Q: The target is an NlpE N-terminal domain-containing protein from Prevotellaceae.

Target sequence: MKKLSFCLLLFFSLLFCSCNSERQKEIDFIDNVLSEHVDLSNYNWLVIIPGVGCNGCIQEGEYFLKKHVSDKTIGFVLTNISSLKILQQKTGLKLKEHDNIYADTDNAFIVQTHNSIYPCVVEIKDHHVASLEFQSPQTPALRNLEEILLK

Starting minibinder sequence: DELRRRLEALRQQLESQIDQLRYMYRFFERNGGDPEDIREYEEVYREYQERYREYLERMRRLQ

The two are predicted to dock like this:
Amino acid sequence: MKKLSFCLLLFFSLLFCSCNSERQKEIDFIDNVLSEHVDLSNYNWLVIIPGVGCNGCIQEGEYFLKKHVSDKTIGFVLTNISSLKILQQKTGLKLKEHDNIYADTDNAFIVQTHNSIYPCVVEIKDHHVASLEFQSPQTPALRNLEEILLK
Amino acid sequence: DELRRRLEALRQQLESQIDQLRYMYRFFERNGGDPEDIREYEEVYREYQERYREYLERMRRLQ
């Protein structure tokens, strides 16, 4: 009989909950912001792109935006913007010409974790955040979304 | 570990701001430009520097 205890198994389960808790906090945060932006909840996906942070990651986000701006199942949230004029010059886009681009001038969509420097792919189901994936050097979130879109 | 990750994030934000300011200087050199856009970037850079100082101060007080 080597049942050291169900307490150890339950304790180990609580440790896994702690790891998931950070991502769940990020999900809950964005879902709460989304409740105040009902028009954005109608998309299948949001792509949140910070103006400042991980340079290479942001460049991937800006490239994705230019490539997919015509896909109306995707809403683009541009946050932490230093200069809207410069962003439009850099991307070659006039933001007012695209209904699916939201300029987050209040910085409402900036998560309160270290992941705030990365673009974020948000899955929306039933007008709520179902999942988040951050585009980082280790995580190809934008490529994963492109693969989903090509089905 | 969280404090270390937040410091790294702040560092990347500062580097990103510096790079955007450099991009703006090069853009103005090529095309002529609006000095107000450069001032706007400099203000954001100072804000990030202040946030970094405040974060370090908070870390020091937690020790």

All structures and binding changes here are computed, and none is confirmed by measurement.

Q: The first round is S16V+Y23Q. In the binder's first helix, S16 sits against the target's V52 and G53 and hydrogen-bonds to N55 and the G53 backbone, while Y23 rests on the target's K90. In the model, does the pair tighten or loosen the complex?

A: It loosens the modelled complex, leaving no reliable pose. Valine lacks serine's hydrogen-bonding hydroxyl and glutamine lacks tyrosine's broad ring, so either substitution could be responsible.

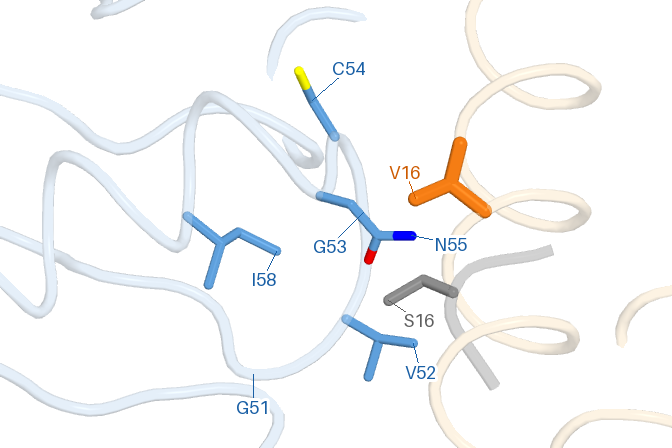
S16V overlaid on the starting pose near the target's V52, G53 and N55, with the old side chain gray, the new one orange and target residues blue. Only one of the repeated predictions is pictured each time, with dashes for its possible hydrogen bonds; the text follows the consensus of the predictions, so the two can differ.

Q: The binder's Q12, also in the first helix, lies against the target's I117. Characterise the predicted effect of Q12R.

A: Unfavourable: predicted binding suffers, and the binder's placement becomes uncertain. A long, charged side chain may be a poor neighbour for hydrophobic isoleucine.

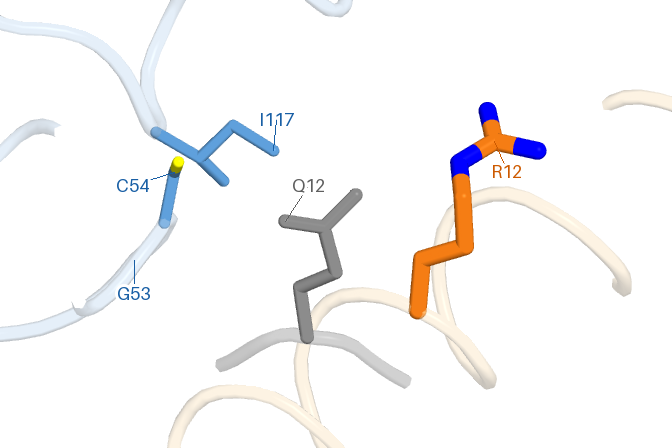
Q12R beside the target's G53, C54 and I117.

Q: Back at the binder's S16, with its hydrogen bonds to G53 and N55, how does S16D look for binding?

A: Poor; computed binding deteriorates, with no dependable pose. Aspartate adds bulk and charge close to the target's backbone and cannot donate a hydrogen bond, so it probably cannot stand in for serine.

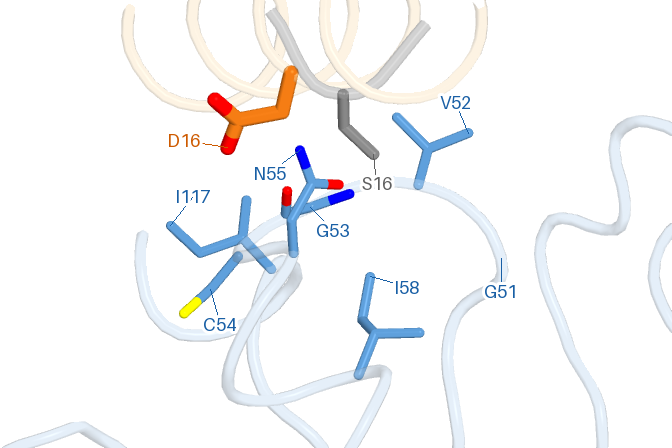
S16D among the target's V52, G53, C54 and N55.

Q: The binder's Q20 hydrogen-bonds to the backbone of the target's G51, and V44, in the second helix, touches the target's S82. Does Q20E+V44T tighten or loosen the modelled complex?

A: Neither; predicted binding is about the same, and the starting design remains the current lead. E20 trades the G51 bond for a salt bridge with the target's K90, while T44 only grazes S82. Gains and losses may cancel.

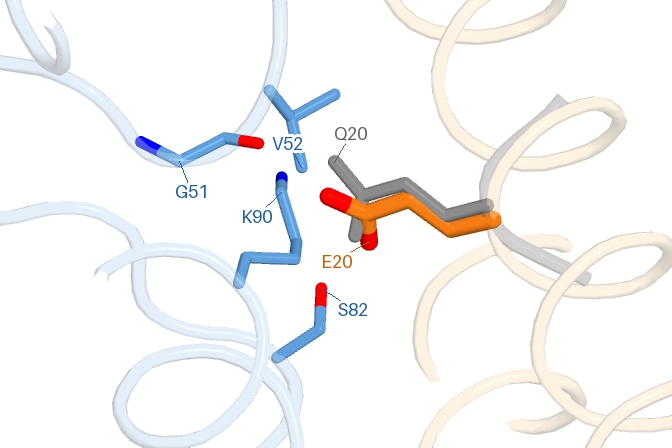
Q20E near the target's G51, V52, S82 and K90.

Q: Characterise the predicted effect of Q12E, which replaces the binder's glutamine against I117.

A: Unfavourable: modelled binding suffers, and no clear pose emerges. Glutamate is nearly glutamine's shape, and arginine also fares badly here, which suggests that charge of either sign is unwelcome.

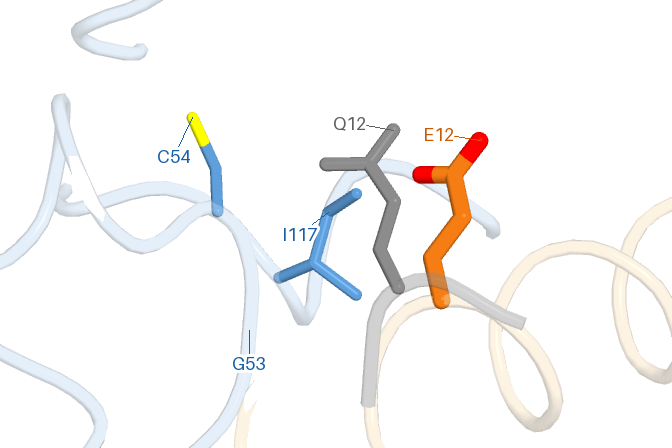
Q12E beside the target's G53, C54 and I117.

Q: The binder's M24, in the first helix, nestles against the target's I86. How does M24E look?

A: Poor; predicted binding deteriorates, and the model cannot place the binder with confidence. Methionine offers isoleucine a flexible, nonpolar surface, whereas a carboxylate would likely pay a price for shedding water there.

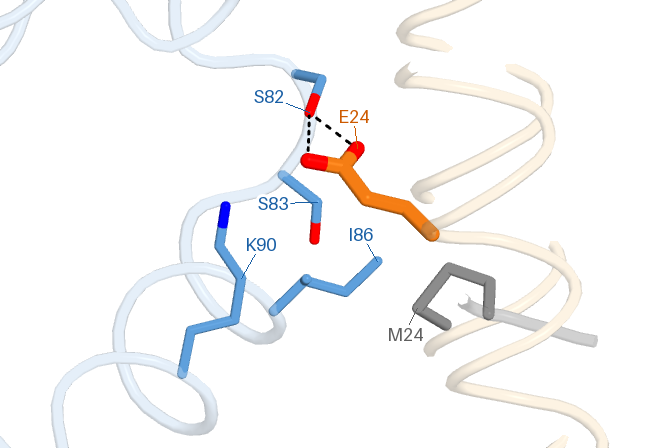
M24E near the target's S82, S83, I86 and K90.

Q: In the binder's second helix, D37 lies against the target's K85 and forms a salt bridge with it. Does D37Q tighten or loosen the modelled complex?

A: It loosens it, and the predicted pose is unreliable. Neutral glutamine cannot form a salt bridge, so that charge pair probably helps hold the second helix on the target.

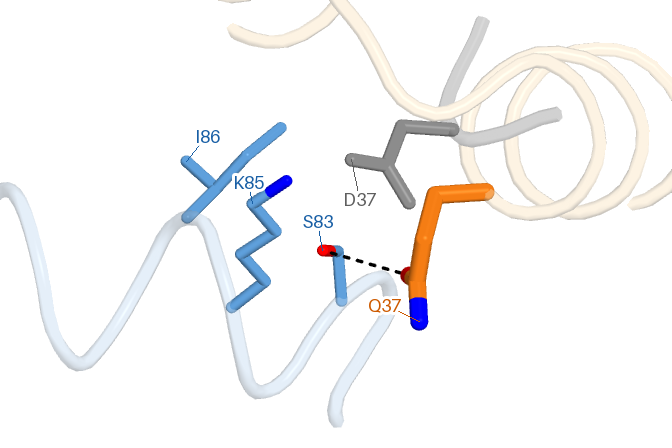
D37Q near the target's S83, K85 and I86.

Q: The binder's E40, in the same helix, only brushes the target's S82 and S83. Characterise the predicted effect of E40D.

A: Favourable: computed binding improves, and this variant becomes the current lead. D40 keeps the charge on a shorter side chain and makes no lasting contact with the target, so the contacts do not explain the gain.

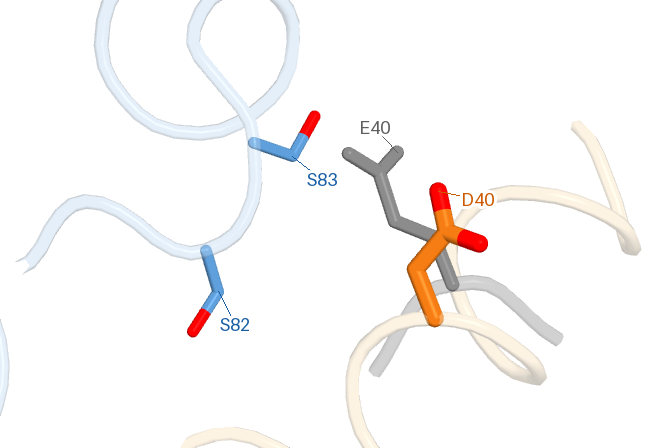
E40D beside the target's S82 and S83.

Q: With D40 in place, how does M24R look, replacing the binder's methionine against I86?

A: Very poor; predicted binding deteriorates sharply, without a trustworthy pose. Both charges now fare badly here, which points to a need for nonpolar contact.

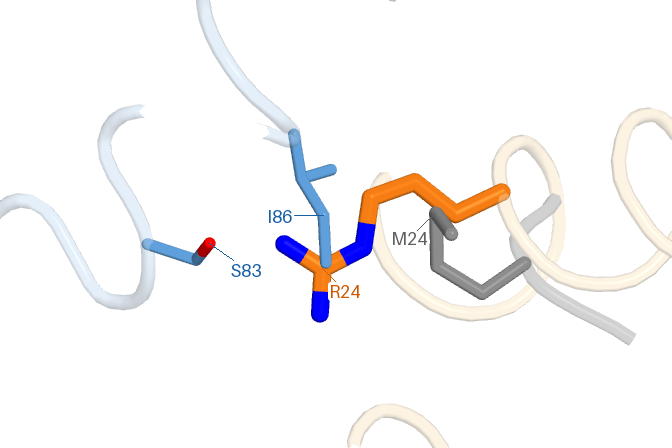
M24R overlaid on the lead's pose near the target's S83 and I86.

Q: The binder's S16 still hydrogen-bonds to G53 and N55. Does S16M tighten or loosen the modelled complex?

A: It loosens it greatly, and the predicted placement is doubtful. Methionine cannot reproduce the hydroxyl's bonds and is probably too large to fit so close to the target's loop.

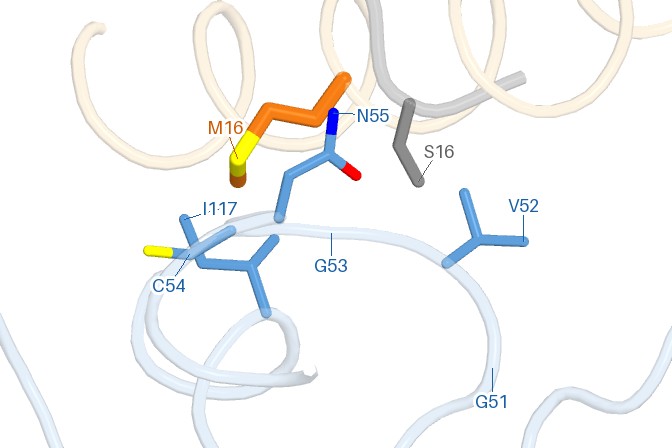
S16M overlaid on the lead's pose among the target's V52, G53, C54 and N55.

Q: The binder's S16 and D19, a helical turn apart, both hydrogen-bond to the target's N55. Characterise the predicted effect of S16T+D19E.

A: Strongly unfavourable: modelled binding suffers badly, and no convincing pose remains. Each substitution keeps its functional group but adds a carbon, which suggests that the geometry around N55 is exacting. Their separate effects are unknown.

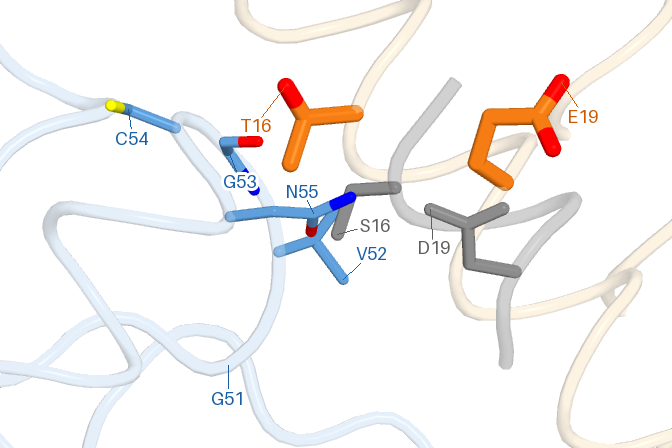
S16T+D19E overlaid on the lead's pose near the target's V52, G53 and N55.

Q: In the current lead, Q13 of the first helix touches the target's V52 and I117, while E36 of the second has no regular target contact. How does Q13Y+E36Q look?

A: Very poor; computed binding falls steeply, and the pose is uncertain. Tyrosine's ring may crowd V52 and I117, but removing the charge at binder position 36 could also matter.

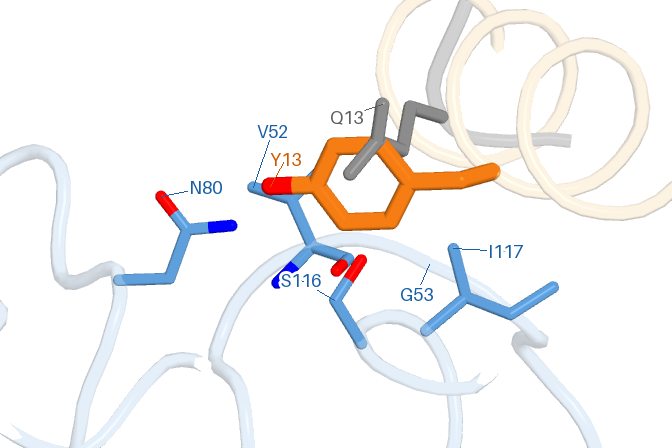
Q13Y overlaid on the lead's pose near the target's V52, S116 and I117.

Q: The binder's Q20 bonds to the G51 backbone, and F27, late in the first helix, leans on the target's Q89. Does Q20E+F27D tighten or loosen the modelled complex?

A: It tightens the modelled complex greatly, and both substitutions enter the current lead. E20 hydrogen-bonds to the target's S82, and D27 only skims Q89. Elsewhere, the binder's Q17 gains contact with V52, while its Y41 loses S82 and its Y48 loses V52 and N80.

Two added acids may suit a surface bearing K85 and K90, though neither forms a salt bridge in this model. Q20E brings no net predicted gain alongside V44T, but the backgrounds differ, so the credit here stays with the pair.

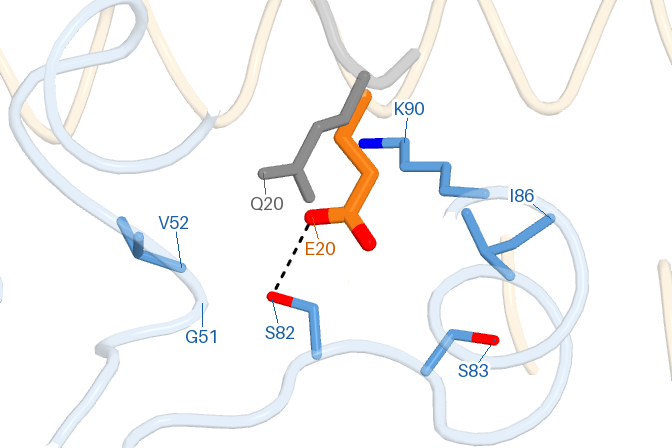
Q20E near the target's G51, S82, I86 and K90.

Q: The binder's E43, in the second helix, has no persistent contact with the target. Characterise the predicted effect of E43R.

A: Favourable: modelled binding improves, and R43 joins the current lead. It hydrogen-bonds to the backbone of the target's S82, while the binder's E20 switches from S82 to a salt bridge with K90. Arginine's reach and hydrogen-bond donors probably let it engage a backbone carbonyl, which glutamate cannot do.

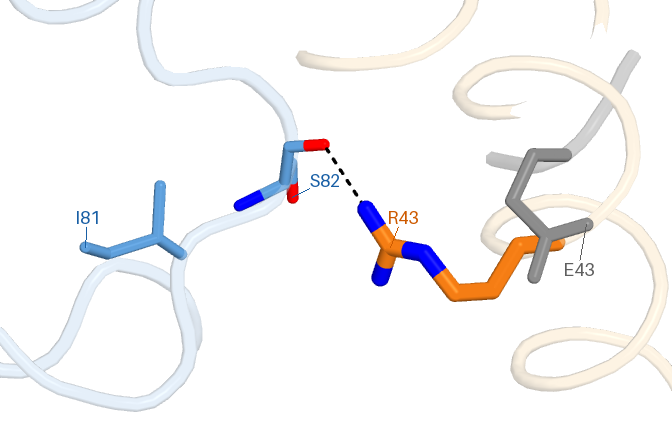
E43R beside the target's I81 and S82.

Q: The binder's M24 still rests on I86. How does M24K look?

A: Very poor; predicted binding drops sharply, with no settled pose. Lysine is long and flexible like methionine, so its charged tip is the likely problem, consistent with glutamate and arginine at this position.

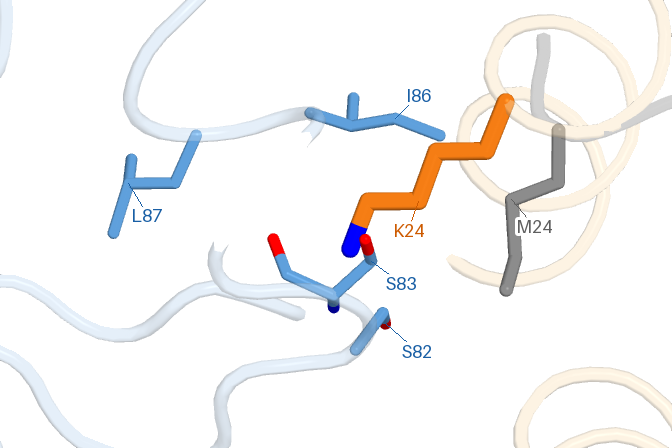
M24K overlaid on the lead's pose near the target's S82, S83, I86 and L87.

Q: The binder's V44 sits against the target's S82. Does V44N tighten or loosen the modelled complex?

A: It loosens the modelled complex. N44 keeps the S82 contact and adds a hydrogen bond to its backbone. The binder's E20 and M24 also gain contacts with S82, but its Q17 loses V52. The new polar bond may not repay the cost of shedding water, and asparagine is a poor helix former. Threonine, closer to valine in shape, seems tolerated, though it appears only alongside Q20E.

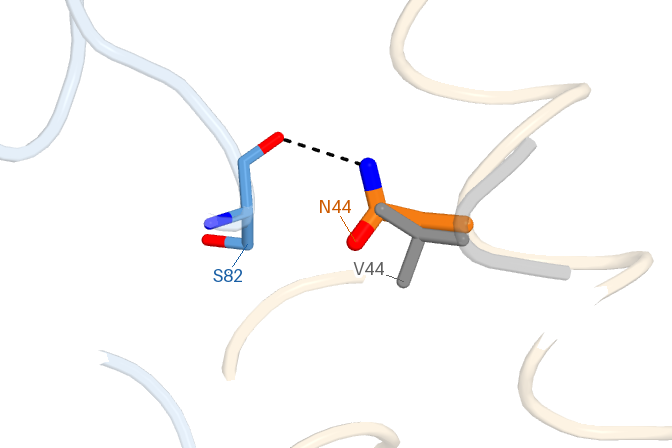
V44N beside the target's S82.

Q: Further along the second helix, the binder's R51 makes only glancing contact with the target's V52. Characterise the predicted effect of R51I.

A: Unfavourable: computed binding suffers. I51 has no sustained target contact, so it is probably too short to exploit V52. The binder's M24 gains contact with S82, but its R5 loses a hydrogen bond to H114 and its Q13 loses V52. That may reflect a shift of the whole binder, though the cause is unclear.

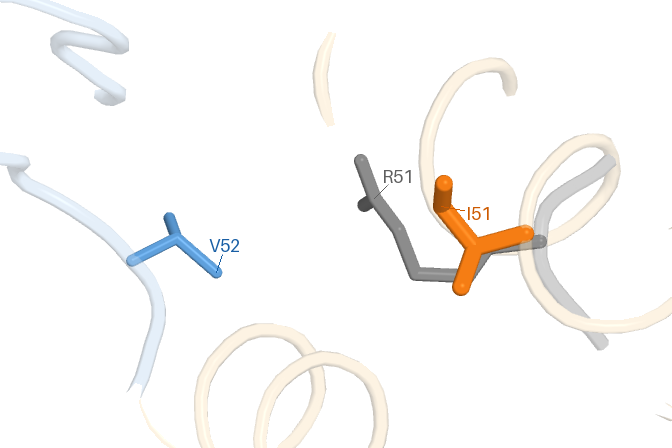
R51I near the target's V52.

Q: Which design comes out best overall?

A: The one carrying Q20E+F27D+E40D+E43R. It is predicted to bind far better than the start, with a confidently modelled interface in which D27 forms a salt bridge with the target's K85.

Its sequence is: DELRRRLEALRQQLESQIDELRYMYRDFERNGGDPEDIRDYERVYREYQERYREYLERMRRLQ

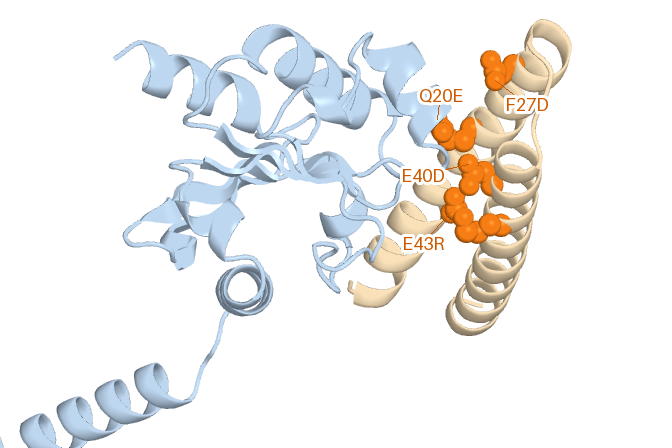
The final complex, with the target pale blue, the binder pale orange and the side chains that differ from the start shown as orange spheres.

Q: What does this target want from a binder?

A: The predictions favour a first helix lying closely along the target's V52, G53, N55 and I117. Small, hydroxyl-bearing S16 is central, sharing N55 with D19, and every variant that replaces it fares worse. Uncharged Q12 and Q13 cover I117, Q13 and Q17 touch V52, and R5 and A9 meet H114.

Further along, the models favour nonpolar M24 against the target's I86, with Y23 beside it, and acids facing the target's lysines: E20 for K90, and D27 and D37 for K85. At the target's S82, they favour long R43 reaching the backbone and compact V44 alongside. D40 is also preferred, for no evident reason.

The predictions argue against charge at binder positions 12 and 24, extra bulk at 16, losing the acid at 37, asparagine at 44 and isoleucine at 51. An added hydrogen bond alone does not guarantee better predicted binding.